Client: How does an antibody grip a site that mixes greasy side chains, charges of both signs and flexible loops? My target is a Fis family transcriptional regulator from Paraburkholderia.

Consultant: It has to cover the greasy parts while giving any polar group it buries a partner. All the structures and binding effects here are computed predictions, with no laboratory measurement behind them.

Client: The target sequence is: MLLPLPAATVRALSLESHTALAAVIAGHATAPVVNRLFKTLYLTWFLQQGMGELPETEAFRSAEAALMLCSRCVREGREWRLAEAGRVALCHILALNDHLLACAPAHCHAEATRRLRKLATSRALGASSDLP

My starting antibody Fv is: VH: EVQLQESGPSLVKPSQTLSLTCSVTGDSITRYSWSWIRKFPGNKLEYMGYIYNSEYTYYHPSLKSRISITRDTSKNQHYLQLSSVTTEDTATYYCANFGGSYWGEGTLVTVSA VL: DIVLTQSPATLSVTPGDSVSLSCRASQSIGTLLHWYQQKSHESPRLLIKYASILLSGIPSRFSGSGSGTDFTLSINSVETEDFGMYFCQQISGDLRTFGGGTKLEIK

Consultant: Numbering runs sequentially along each chain. Binder residues carry VH or VL, and all others belong to the target.

Client: What about VH N97S, in CDR-H3?

Consultant: The asparagine hydrogen-bonds to the backbone of G52. The calculation strongly favors serine, so it is carried forward. Serine keeps that bond and nestles against G52, while VH S33 and VH G99 gain backbone hydrogen bonds to G50 and M51. A few contacts elsewhere go, but the shorter side chain probably lets the backbones draw closer.

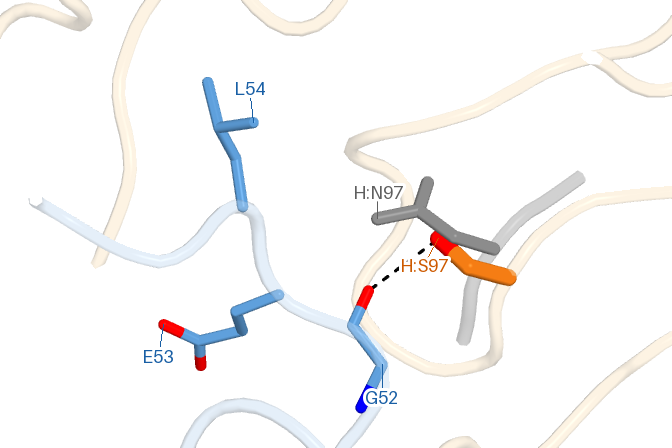
VH N97S beside target G52, E53 and L54, with the old side chain gray, the new one orange and target residues blue. These views use one predicted model apiece and draw its polar contacts as dashes; the description keeps to bonds found in a majority of the models.

Client: And VH R31S, in CDR-H1?

Consultant: The arginine forms a salt bridge with D130, though it also lies against the like-charged R115. This variant is disfavored relative to the best design so far. Serine merely grazes Q49, suggesting the salt bridge and long reach outweigh the repulsion.

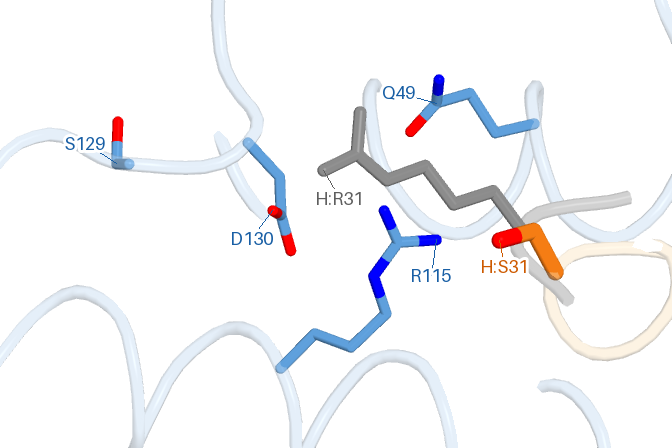
VH R31S with target Q49, R115, S129 and D130.

Client: How does VL Y50D fare, in CDR-L2?

Consultant: The tyrosine hydrogen-bonds to E53 and rests on E53, H99 and C103. Aspartate is heavily disfavored, and no reliable pose emerges. Losing the ring and placing an acid near E53 could both hurt.

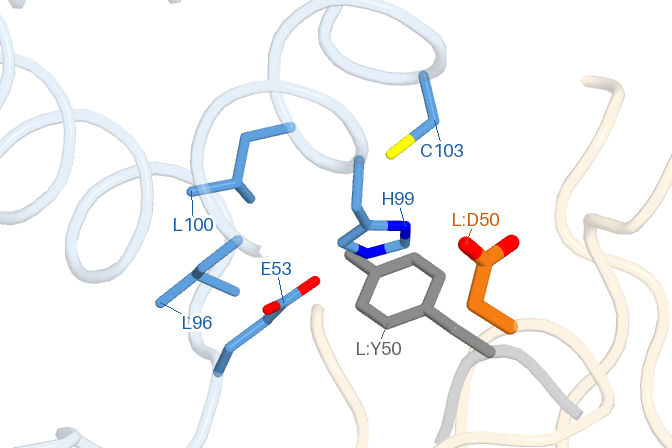
VL Y50D with target E53, L96, H99, L100 and C103.

Client: What if the ring stays, as in VL Y50F?

Consultant: That removes only the hydroxyl that bonds to E53. The calculation disfavors it sharply, again without a trustworthy pose. The ring alone seems insufficient, so tyrosine stays.

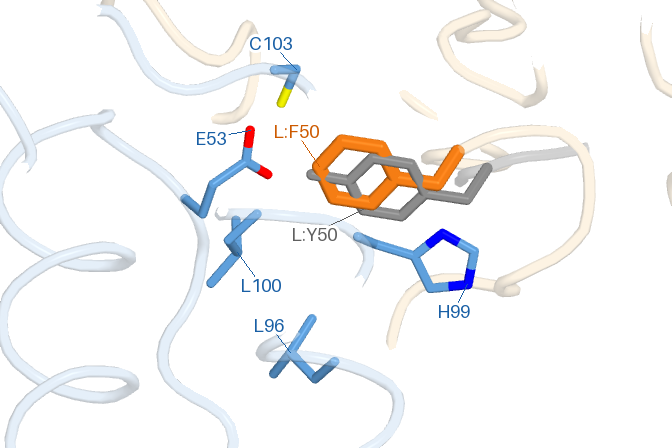
VL Y50F with target E53, L96, H99, L100 and C103.

Client: Then VH Y102L, in CDR-H3?

Consultant: This tyrosine leans on L54. Leucine comes out disfavored. It still touches L54, but the backbone bond from VH S33 to G50 and the contact of VH S101 with E53 disappear. The ring may help position its neighbors.

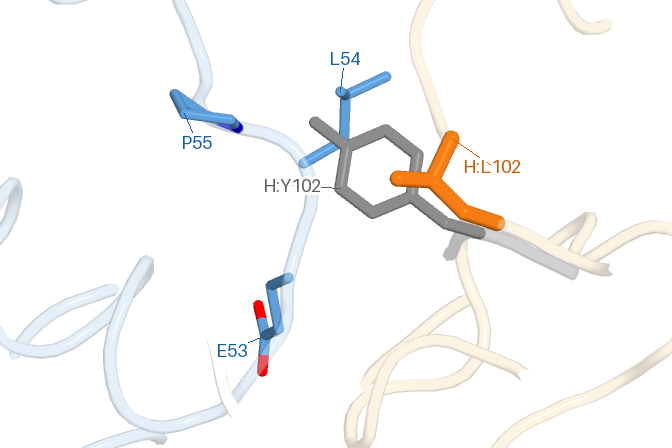
VH Y102L with target E53, L54 and P55.

Client: Next door, what does VH S101Q do?

Consultant: The serine sits against E53 and L54 and hydrogen-bonds to the L54 backbone. Glutamine is disfavored by a wide margin. It touches both residues but loses the bond, perhaps because its polar end reaches too far.

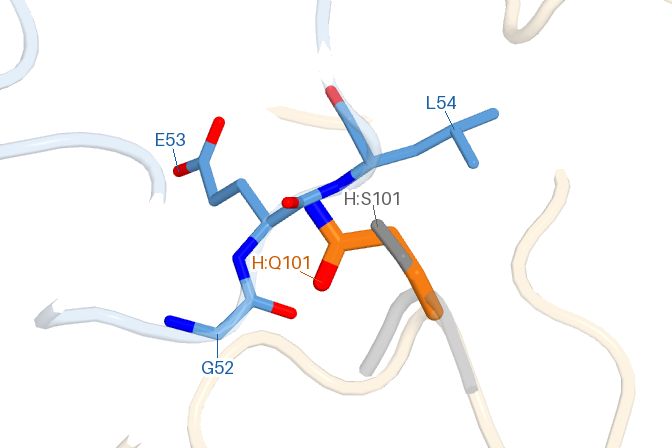
VH S101Q with target G52, E53 and L54.

Client: And VH G99F, in the same loop?

Consultant: The glycine makes backbone hydrogen bonds with M51 and G52. The calculation strongly disfavors phenylalanine and cannot place the complex with confidence. Such close backbone pairing probably leaves no room for a ring.

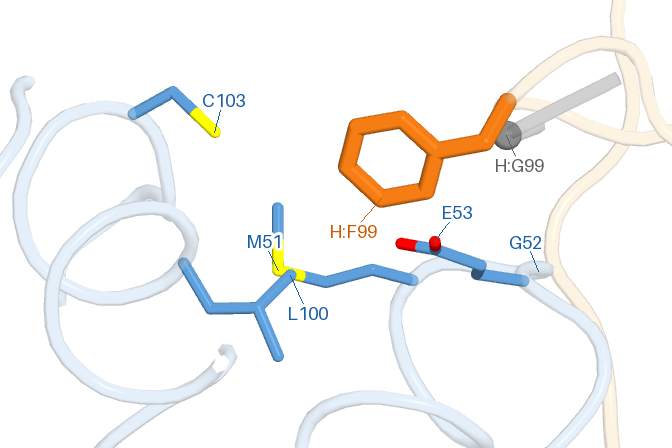
VH G99F with target M51, G52, E53, L100 and C103.

Client: What happens with VH Y32V, in CDR-H1?

Consultant: The tyrosine lies against Q49. Valine is greatly favored, and this becomes the best design so far. It only brushes Q49, G50 and G52, but VH Y102 now meets G52, and VH R31 gains a salt bridge to E111 despite nearing K118. Removing bulk may let these neighbors settle.

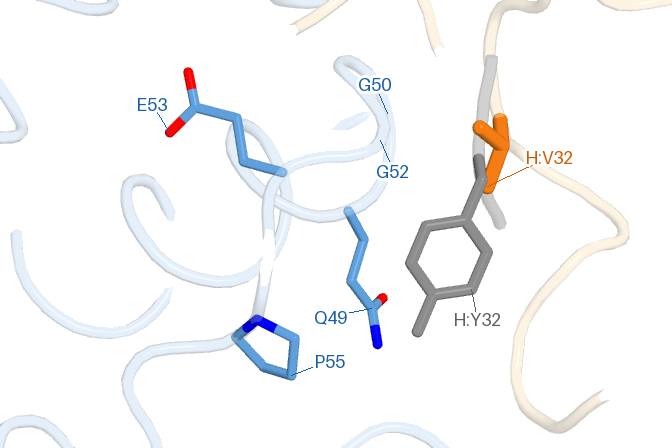
VH Y32V with target Q49, G50, G52, E53 and P55.

Client: With that valine in place, what about VL Y50D?

Consultant: Here the tyrosine bonds to E53 and contacts E53, L96, H99 and C103. Once more the calculation heavily disfavors aspartate and finds no dependable pose. The need for both ring and hydroxyl apparently persists.

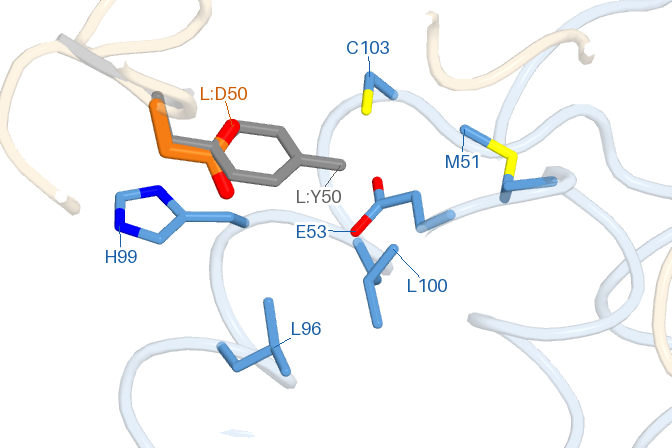
VL Y50D laid onto the earlier design's pose, with target M51, E53, L96, H99, L100 and C103.

Client: How about VH Y52F, in CDR-H2?

Consultant: That tyrosine rests on H107. Phenylalanine is strongly disfavored. It touches P105 and C108 as well as H107, yet neighboring VH Y50 loses its hydrogen bond to H107. A shifted ring may disturb that bond, costing more than the extra packing returns.

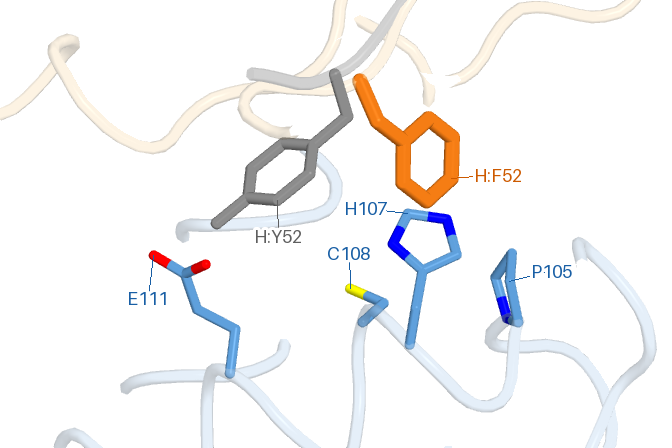
VH Y52F with target P105, H107, C108 and E111.

Client: And VL T31H, in CDR-L1?

Consultant: The threonine hydrogen-bonds to H99. The calculation favors histidine, which joins the best design so far. It trades the bond for packing against H99, and its broader face may suit that spot better.

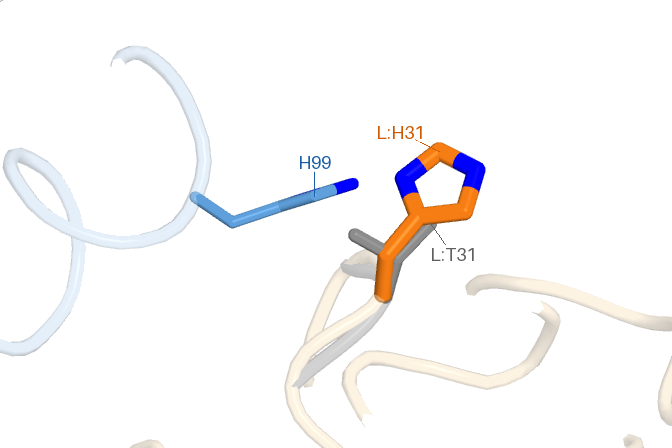
VL T31H with target H99.

Client: What does histidine do in CDR-H3, as VH F98H?

Consultant: The phenylalanine contacts M51 and P105. This change is disfavored, and by a lot. Histidine keeps M51 but loses P105. A smaller, polar ring likely suits these nonpolar partners poorly.

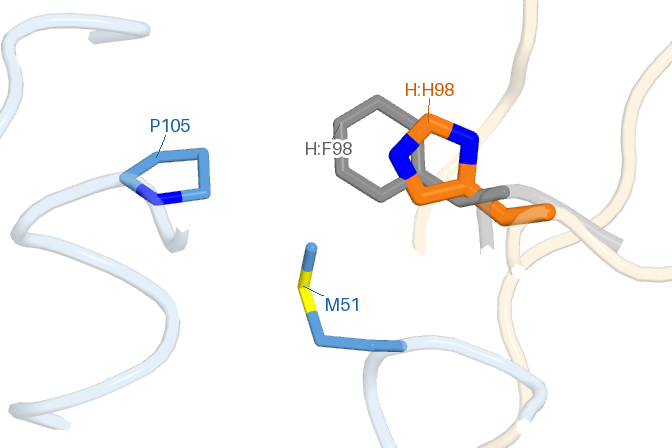
VH F98H with target M51 and P105.

Client: What about VH S97V?

Consultant: The serine touches G52 and bonds to its backbone. The calculation comes down heavily against valine. It still touches G52, but has no hydroxyl to bond with. The bonds from VH S33 to G50 and VH Y50 to H107 also vanish, so the interface seems to shift.

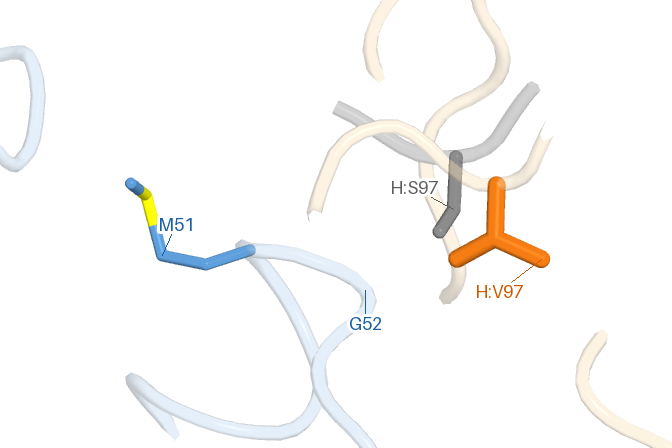
VH S97V with target M51 and G52.

Client: And going back to asparagine, with VH S97N?

Consultant: It replaces the same serine at G52, and is strongly disfavored. Asparagine keeps the hydrogen bond but loses the packing. VH S33 swaps its backbone pairing with G50 for a side-chain bond, and VH Y50 loses its bond to H107. This position appears to need both polarity and small size, so serine stays.

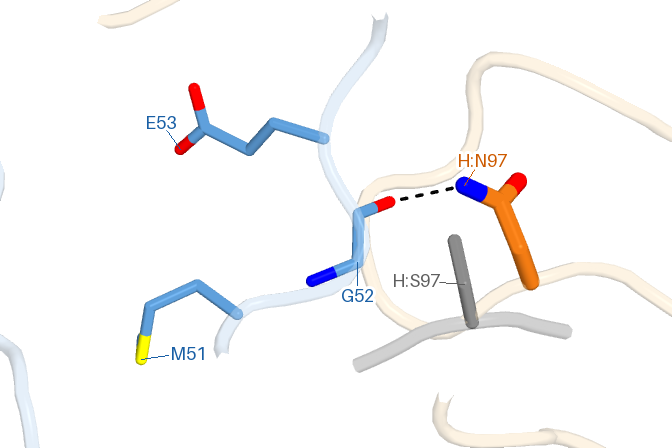
VH S97N with target M51, G52 and E53.

Client: How does VL S56V do, in CDR-L2?

Consultant: The serine just skims L54. The calculation is essentially indifferent, and serine is retained. Valine only skims L54 too, so the position is probably too peripheral for this swap to matter.

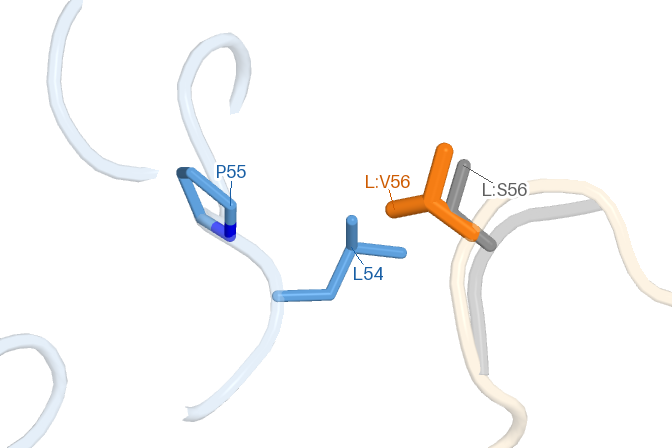
VL S56V with target L54 and P55.

Client: And VH Y56T, in CDR-H2?

Consultant: The tyrosine spans M1 and H107. Threonine is disfavored by the calculation. It keeps H107 but loses M1, presumably for lack of reach, and VH R31 slips off R115.

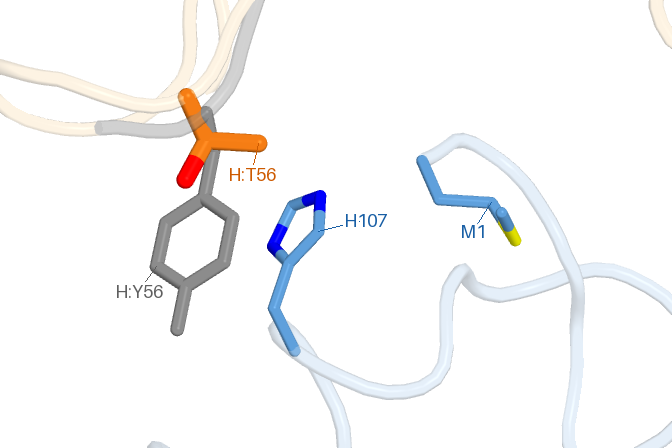
VH Y56T with target M1 and H107.

Client: Which design comes out best overall?

Consultant: The one with VH Y32V+N97S and VL T31H. The calculation greatly favors it over the start, with a confidently predicted interface.

Its sequence is: VH: EVQLQESGPSLVKPSQTLSLTCSVTGDSITRVSWSWIRKFPGNKLEYMGYIYNSEYTYYHPSLKSRISITRDTSKNQHYLQLSSVTTEDTATYYCASFGGSYWGEGTLVTVSA VL: DIVLTQSPATLSVTPGDSVSLSCRASQSIGHLLHWYQQKSHESPRLLIKYASILLSGIPSRFSGSGSGTDFTLSINSVETEDFGMYFCQQISGDLRTFGGGTKLEIK

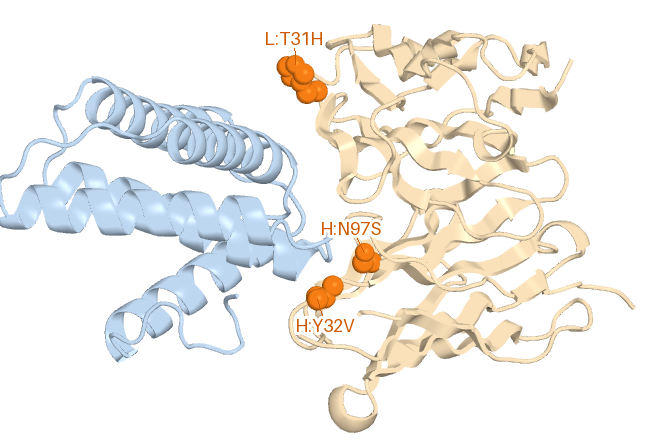
The whole final complex, with the target pale blue, the binder pale orange and side chains that differ from the start as orange spheres.

Client: So what does this target want from a binder?

Consultant: The predictions favor a close fit along the target's backbone from G50 to L54, with small hydrogen-bonding serines at VH 97 and VH 101, glycine at VH 99, and compact valine at VH 32.

Around that core they favor rings: VH F98 on M51 and P105, VH Y102 on L54, VH Y52 and VH Y56 on H107, and VL H31 on H99. VL Y50 needs both its ring and its hydroxyl for E53. VH R31 pairs with E111 and D130. VL K49 pairs with E53 and E56, and VH Y50 bonds to H107, though neither is varied here.

Avoid crowding the backbone pairing, putting an acid beside E53, shrinking the rings that carry the packing, or stripping the hydroxyl from VL Y50 or VH Y52.